The target was a DUF5629 domain-containing protein from Pseudomonas: MSRTLIDALEQADMLEVEGLHAFEFDLYEVEADDDIELEVRALEGKQQLCWAFNHAELLAARYDEEQDLWVVTQDGKEYWVRCYDAYGAEGDDA

The starting binder was a 122-residue nanobody: EVQLVESGGGLVQPGGSLRLSCAASGFTIRNYFMSWVRQAPGKGLEWIGEILASGDTNYNPSLKSLVTISRDNSKNTLYLQMNSLRAEDTATYYCTAKYGVLVEDGLGFDYWGQGTTVTVSS

Co-folded model of the target and the binder:
């Protein structure tokens, strides 16, 4: 059975996007493939950045085992996402 | 076809209030970062603020006491409420949209409306 980025996001306590720590992220329930499902906010210096990914983009994300991160493609660009959970299950051993 | 159509501009006296509307078609505004930008006569573009998919808003600090951004997702419409208007708030006001990645106070938007003009004059 394939694990998806959505599965990882449901377990996550914290995220990084493009190496930036998300001070807030929201994972929505969605009805359509193009509905925004993940919204992530981070700071780079004093500047706020926000990423919004839809359901289809999250489902298509690939896992990079070597770097232990997910790669989301949006509009032909790749964004890396790292999920951190609380070690509740040491779930990365499953 | 994507369209953003602003309305509600006009003449208002100093101290007055106006609510601008932006009707969007061709996309669902909840799935985009929506913003307001203005341009005073002879001046550059000035970012006013944004609303995120979450509904959270961020504002230009110099304007935040004057403005409130809201939306009605069921009507696919973005709003700008302006209060305590001054002559310096005379400008053309634009509704904008950005997909995917937004930089706060950036001006690199995917879609722009035609603008609606607000004149604050006694």
């Amino acid at each position: 059975m394939s694990r998806t980025l959505i599965d990882a996001l449901e377990q996550a306590d914290m995220l990084e996007v493009e190496g930036l720590h998300a001070f807030e992220f929201d994972l929505y329930e969605v009805e359509a493939d193009d509905d925004i499902e993940l919204e992530v906010r981070a700071l780079e210096g004093k500047q706020q950045l926000c990423w919004a990914f839809n359901h289809a983009e999250l489902l298509a994300a690939r896992y990079d085992e070597e770097q232990d991160l997910w790669v989301v493609t949006q509009d032909g660009k790749e964004y890396w996402v790292r999920c951190y959970d609380a070690y509740g299950a040491e779930g990365d051993d499953a | 076809e994507v369209q953003l159509v602003e309305s509600g501009g006009g003449l208002v006296q100093p101290g007055g209030s106006l609510r601008l509307s932006c009707a969007a078609s061709g996309f669902t505004i909840r799935n985009y970062f929506m913003s307001w930008v203005r341009q005073a006569p002879g001046k550059g573009l000035e970012w006013i603020g944004e609303i995120l998919a979450s509904g959270d808003t961020n504002y230009n600090p110099s304007l935040k006491s004057l403005v409130t951004i809201s939306r009605d997702n069921s009507k696919n419409t973005l709003y700008l409420q302006m209060n305590s208007l001054r002559a310096e708030d005379t400008a053309t006001y634009y509704c904008t949209a950005k997909y995917g990645v937004l930089v706060e106070d950036g001006l690199g938007f995917d879609y722009w409306g035609q603008g609606t003009t607000v004149t604050v004059s006694s």

The site centered on the target strand running from Gln47 to Asn54. The binder's CDR3 paired with it backbone to backbone, while CDR1 and CDR2 reached toward target Ile36, Glu39 and Arg41. All structures and binding outcomes here were computed, not measured. Numbering is sequential along each chain and follows no antibody scheme. Each candidate was built on, and compared with, the best design so far, called the template.

## V103I

The thing to know about V103I is that it greatly weakened the predicted interaction. In CDR3, Val103 had rested against target Gln47 and Leu49, but the isoleucine candidate could not be placed reliably. There may have been no room for the extra carbon.

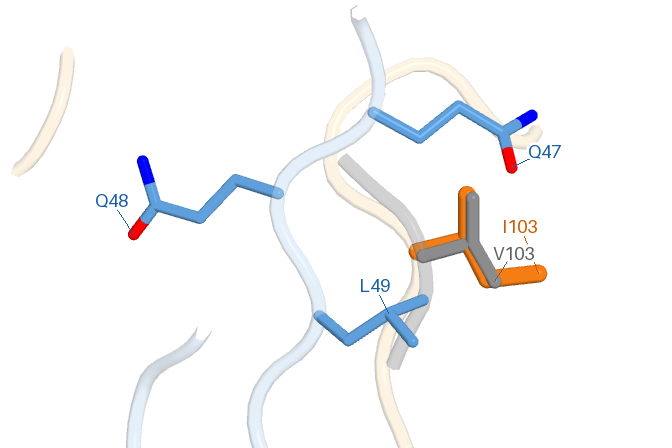
V103I beside target Gln47, Gln48 and Leu49, with the old side chain gray, the new one orange and target residues blue. Throughout, dashed lines are the polar contacts of just the one model drawn; the text goes by what most predictions agree on, which may be fewer bonds.

## R30K and E104V

For R30K with E104V, the computed call was better. In CDR1, Arg30 had only grazed target Ile36, whereas Lys30 formed a salt bridge with target Asp35. In CDR3, Val104 kept the glutamate's backbone pairing and packing with target Gln48. Either the new charge pair or valine's preference for strands could have helped. Both substitutions entered the template.

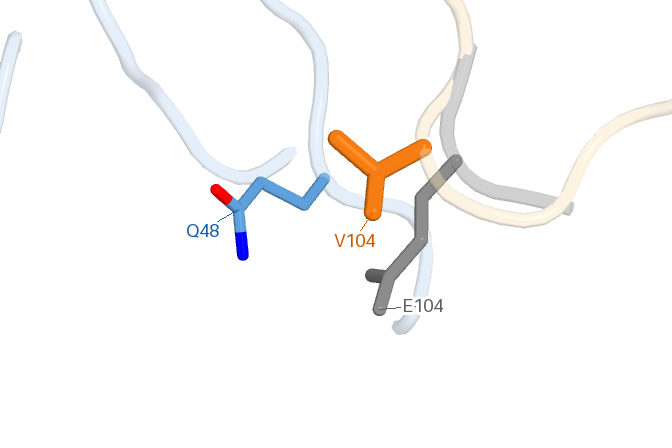
E104V beside target Gln48.

## N31V and F33W

The binder with N31V and F33W was a far weaker predicted hit than the template. In CDR1, Asn31 had hydrogen-bonded to the backbone of target Asp34, and Phe33 had lain against target Cys50 and Ala52. No dependable pose emerged. Valine's lack of a polar group or tryptophan's bulk could have been responsible.

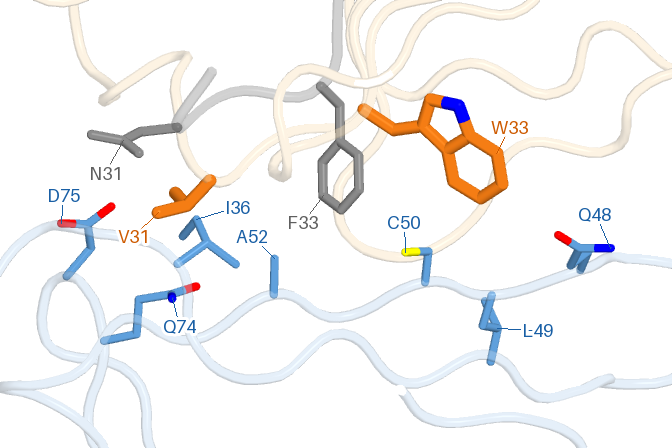
N31V and F33W with nearby target residues, including Ile36, Cys50 and Ala52.

## Y99T

Swapping in Y99T left a much weaker predicted binder, with no clear placement on the target. Tyr99 in CDR3 had hydrogen-bonded to target Asn54 and Glu57 and leaned on Gln74 and Asp75. Threonine also carries a hydroxyl, but was probably too short to reach those partners.

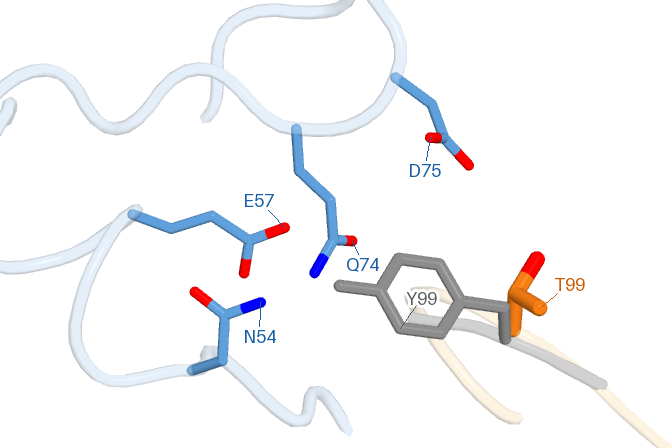
Y99T laid onto the template's pose, near target Asn54, Glu57, Gln74 and Asp75.

## G100A and L102F

Together, G100A and L102F sharply weakened the modelled interaction. The backbones of these CDR3 residues had paired with target Ala52 and Cys50, respectively. Larger side chains may have obstructed that close approach, but the candidate's pose was uncertain and neither substitution could be singled out.

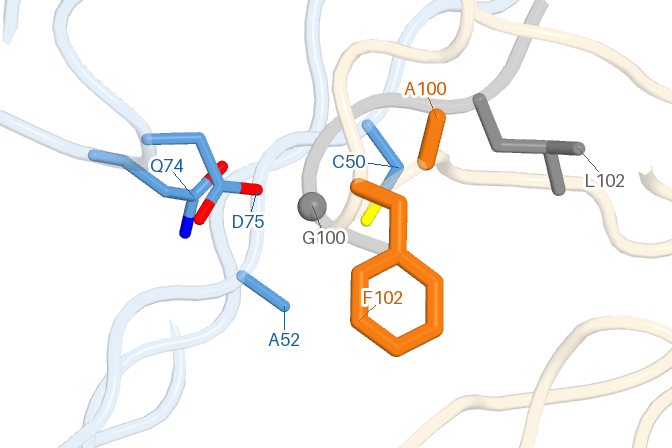
G100A and L102F near target Cys50, Ala52, Gln74 and Asp75.

## L102V

The computed call on L102V was no real difference. Valine preserved the backbone hydrogen bond to target Cys50, although neighboring binder Val101 lost contact with target Tyr79. Position 102 seemed to work mainly through its backbone. The template kept leucine.

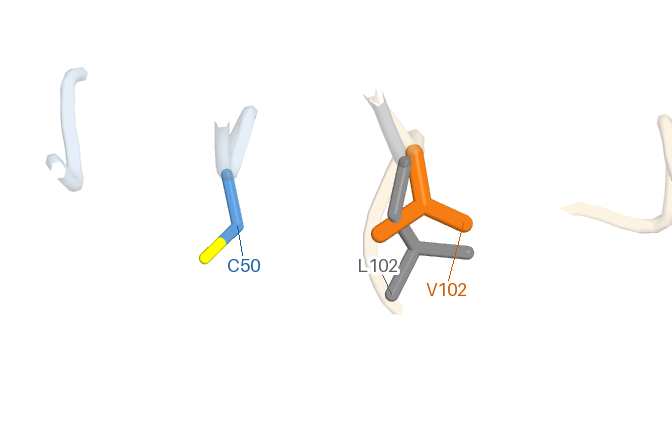
L102V beside target Cys50.

## D105G

With D105G, the binder was a stronger predicted hit and became the new template. Neither residue at this CDR3 position touched the target consistently, so contacts did not explain the gain. Glycine may have eased a turn in the loop, or shedding a negative charge may have suited this acidic target.

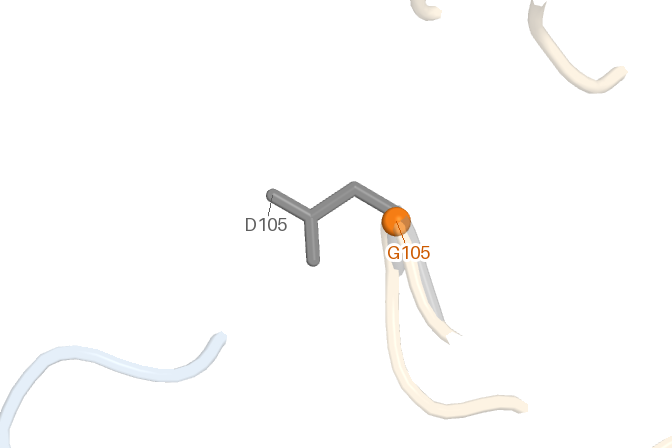
D105G, with no target residue close enough to be drawn.

## G100H

Swapping in G100H made the expected binding far weaker. Histidine kept the backbone bond to target Ala52 and added hydrogen bonds and packing with Gln74 and Asp75. Binder Val103 also gained contact with target Gln47, but binder Tyr99 lost its hydrogen bond to target Glu57. Fitting a side chain here apparently cost more than the new contacts returned.

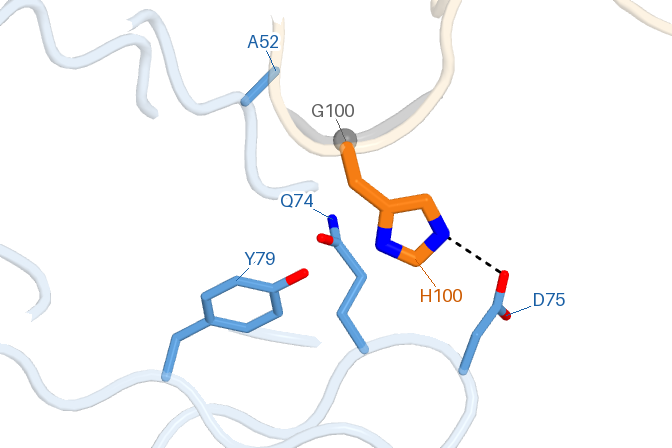
G100H among target Ala52, Gln74, Asp75 and Tyr79.

## A53I

The thing to know about A53I is that it strengthened the predicted interaction. In CDR2, alanine's methyl group had touched only target Ile36. Isoleucine also reached target Tyr28, Glu39 and Ala52 while keeping the backbone hydrogen bond to Glu39, which suggested that it filled spare space.

Its neighbors adjusted too. Binder Asn31 gained a hydrogen bond and packing with target Asp35, and binder Ser54 traded a side-chain bond to target Glu39 for a backbone bond to Tyr28. Binder Phe33 and Tyr99 lost contact with target Trp51 and Asp75, respectively. A53I was carried forward.

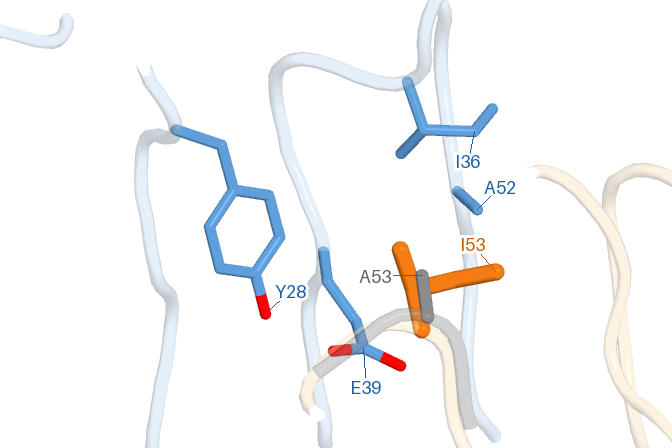
A53I among target Tyr28, Ile36, Glu39 and Ala52.

## V104I

For V104I, the computed call was about even. Isoleucine retained the backbone pairing and packing with target Gln48, as might be expected of another beta-branched residue. Its backbone bond to target Gln47 disappeared, as did the contact between binder Leu52 and target Cys50. Valine stayed in the template.

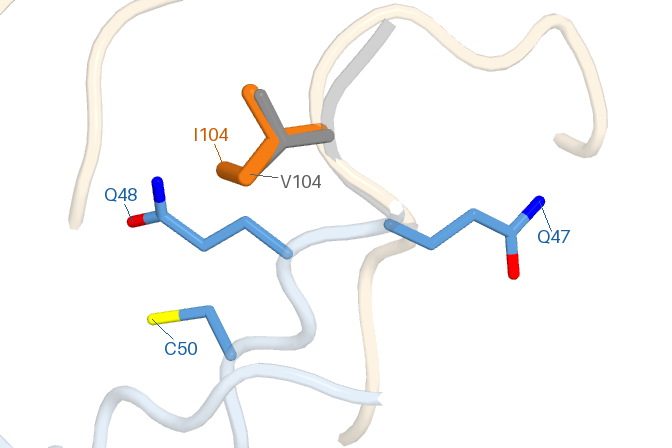
V104I near target Gln47, Gln48 and Cys50.

## G108D and F109Y

The binder with G108D and F109Y was predicted to be comparable to the template. Neither CDR3 position made lasting contact with the target before or after, which probably explained the tolerance. Neither substitution was kept.

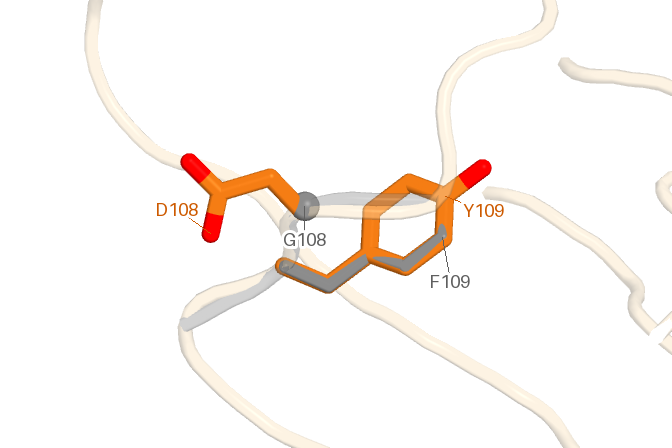
G108D and F109Y, with no target residue near enough to be drawn.

## F33Y

Swapping in F33Y left a roughly equal predicted binder. The ring still lay against target Cys50 and Ala52, and tyrosine added a hydrogen bond and packing with Glu39. That bond may only have repaid the cost of stripping water from the polar groups. The template retained phenylalanine.

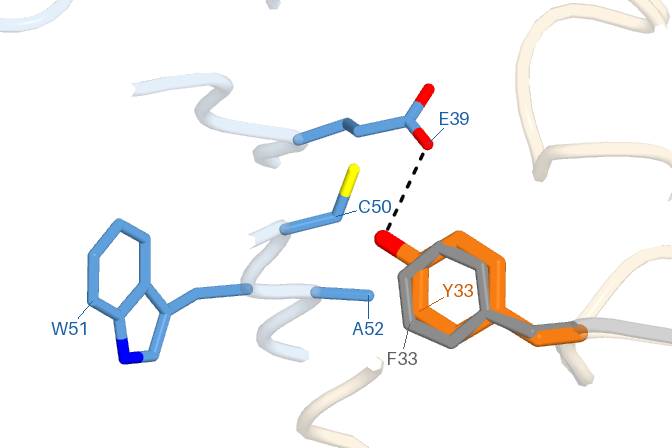
F33Y beside target Glu39, Cys50, Trp51 and Ala52.

## L102I

L102I left the modelled interaction essentially alone. Isoleucine maintained the backbone bond to target Cys50 and also nestled against that residue. As with valine, the exact aliphatic shape seemed to matter little, and the template was unchanged.

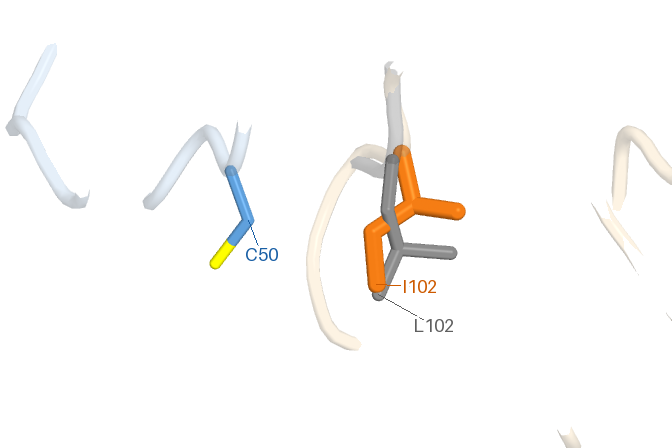
L102I beside target Cys50.

## N31A and I53Y

For N31A with I53Y, the computed call was far worse. Ala31 gave up asparagine's hydrogen bonds to target Asp35 and the Ile36 backbone, and merely brushed Ile36. Tyr53 still met target Tyr28 and Ile36 and kept its backbone bond, but lost packing against Glu39 and Ala52.

Elsewhere, binder Ser54 lost its bond to target Tyr28 and binder Tyr99 parted from target Ile36, while binder Phe33 regained target Trp51. The missing amide, an ill-fitting ring or both could have caused the drop.

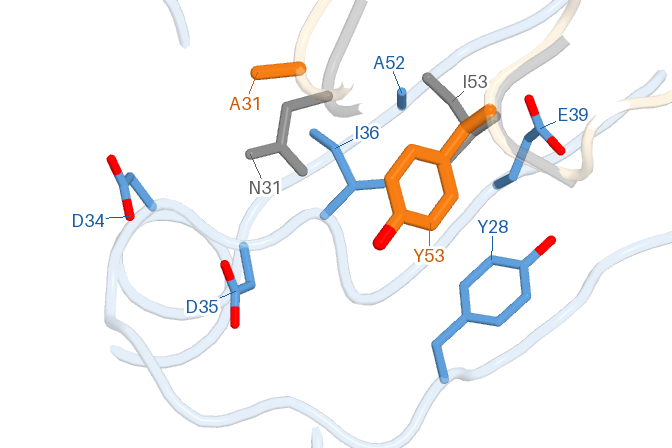
N31A and I53Y near target Tyr28, Asp35, Ile36, Glu39 and Ala52.

## L52H and G100F

The binder with L52H and G100F was a far weaker predicted hit and had no trustworthy pose. Leu52 in CDR2 had sat against target Arg41 and Cys50, while Gly100 had paired with target Ala52. The earlier G100H result made crowding at position 100 a plausible cause, though this pair alone could not establish it.

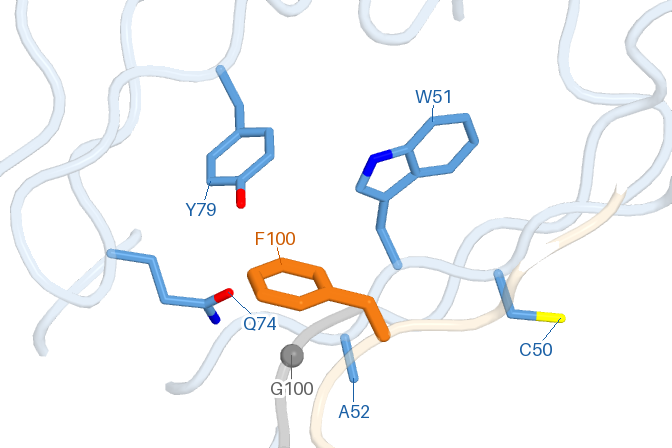
G100F laid onto the template's pose, near target Cys50, Trp51, Ala52, Gln74 and Tyr79.

## K30R and L52H

Swapping in K30R and L52H left predicted binding about the same, and the template stood. Arg30 exchanged lysine's salt bridge with target Asp35 for a hydrogen bond to the Ile36 backbone. His52 preserved leucine's packing and added a hydrogen bond to target Glu39, while binder Ile53 lost its own bond to Glu39 and its contact with target Ala52. Gains and losses may have cancelled. The tolerance of His52 here also pointed toward G100F as the previous candidate's problem.

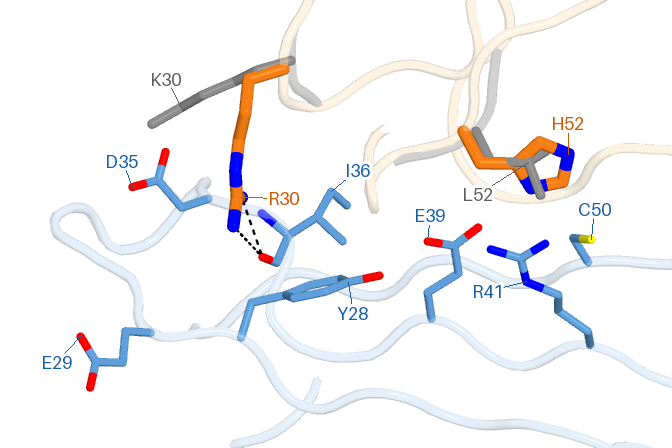
K30R and L52H with target residues including Asp35, Ile36, Glu39, Arg41 and Cys50.

## What the predictions favored

The best design carried R30K, A53I, E104V and D105G, and its predicted binding was far better than that of the start: EVQLVESGGGLVQPGGSLRLSCAASGFTIKNYFMSWVRQAPGKGLEWIGEILISGDTNYNPSLKSLVTISRDNSKNTLYLQMNSLRAEDTATYYCTAKYGVLVVGGLGFDYWGQGTTVTVSS

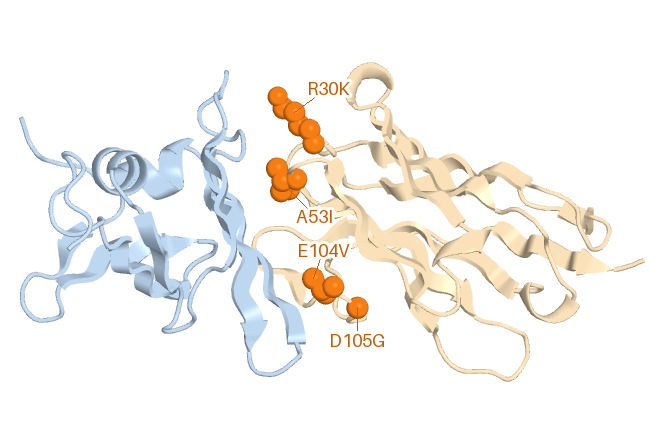
The whole final complex, with the target pale blue, the binder pale orange and side chains that differ from the start as orange spheres.

The predictions favored a CDR3 lying close along the target strand, with the backbones of binder positions 100, 102 and 104 bonded to target Ala52, Cys50 and Gln48. That arrangement went with a long-reaching tyrosine at 99, glycine at 100 and compact valines at 101 and 103, although 101 was never varied. Leucine, valine or isoleucine served at 102, and valine or isoleucine at 104. Just off the interface, glycine was preferred to aspartate at 105.

In the other binder loops, the models favored isoleucine at 53 against target Tyr28 and Ile36, and phenylalanine or tyrosine at 33 over target Cys50 and Ala52. The best design also offered polar partners to target Asp35 through Lys30 and Asn31, and surrounded target Arg41 with packing from Leu52, a hydrogen bond from Ser54 and a salt bridge from Asp56.

The predictions argued against shortening binder Tyr99, adding a side chain at 100 or enlarging Val103. Replacing Asn31 or introducing Trp33, Tyr53 or Phe102 also looked risky, though each was seen only alongside another substitution.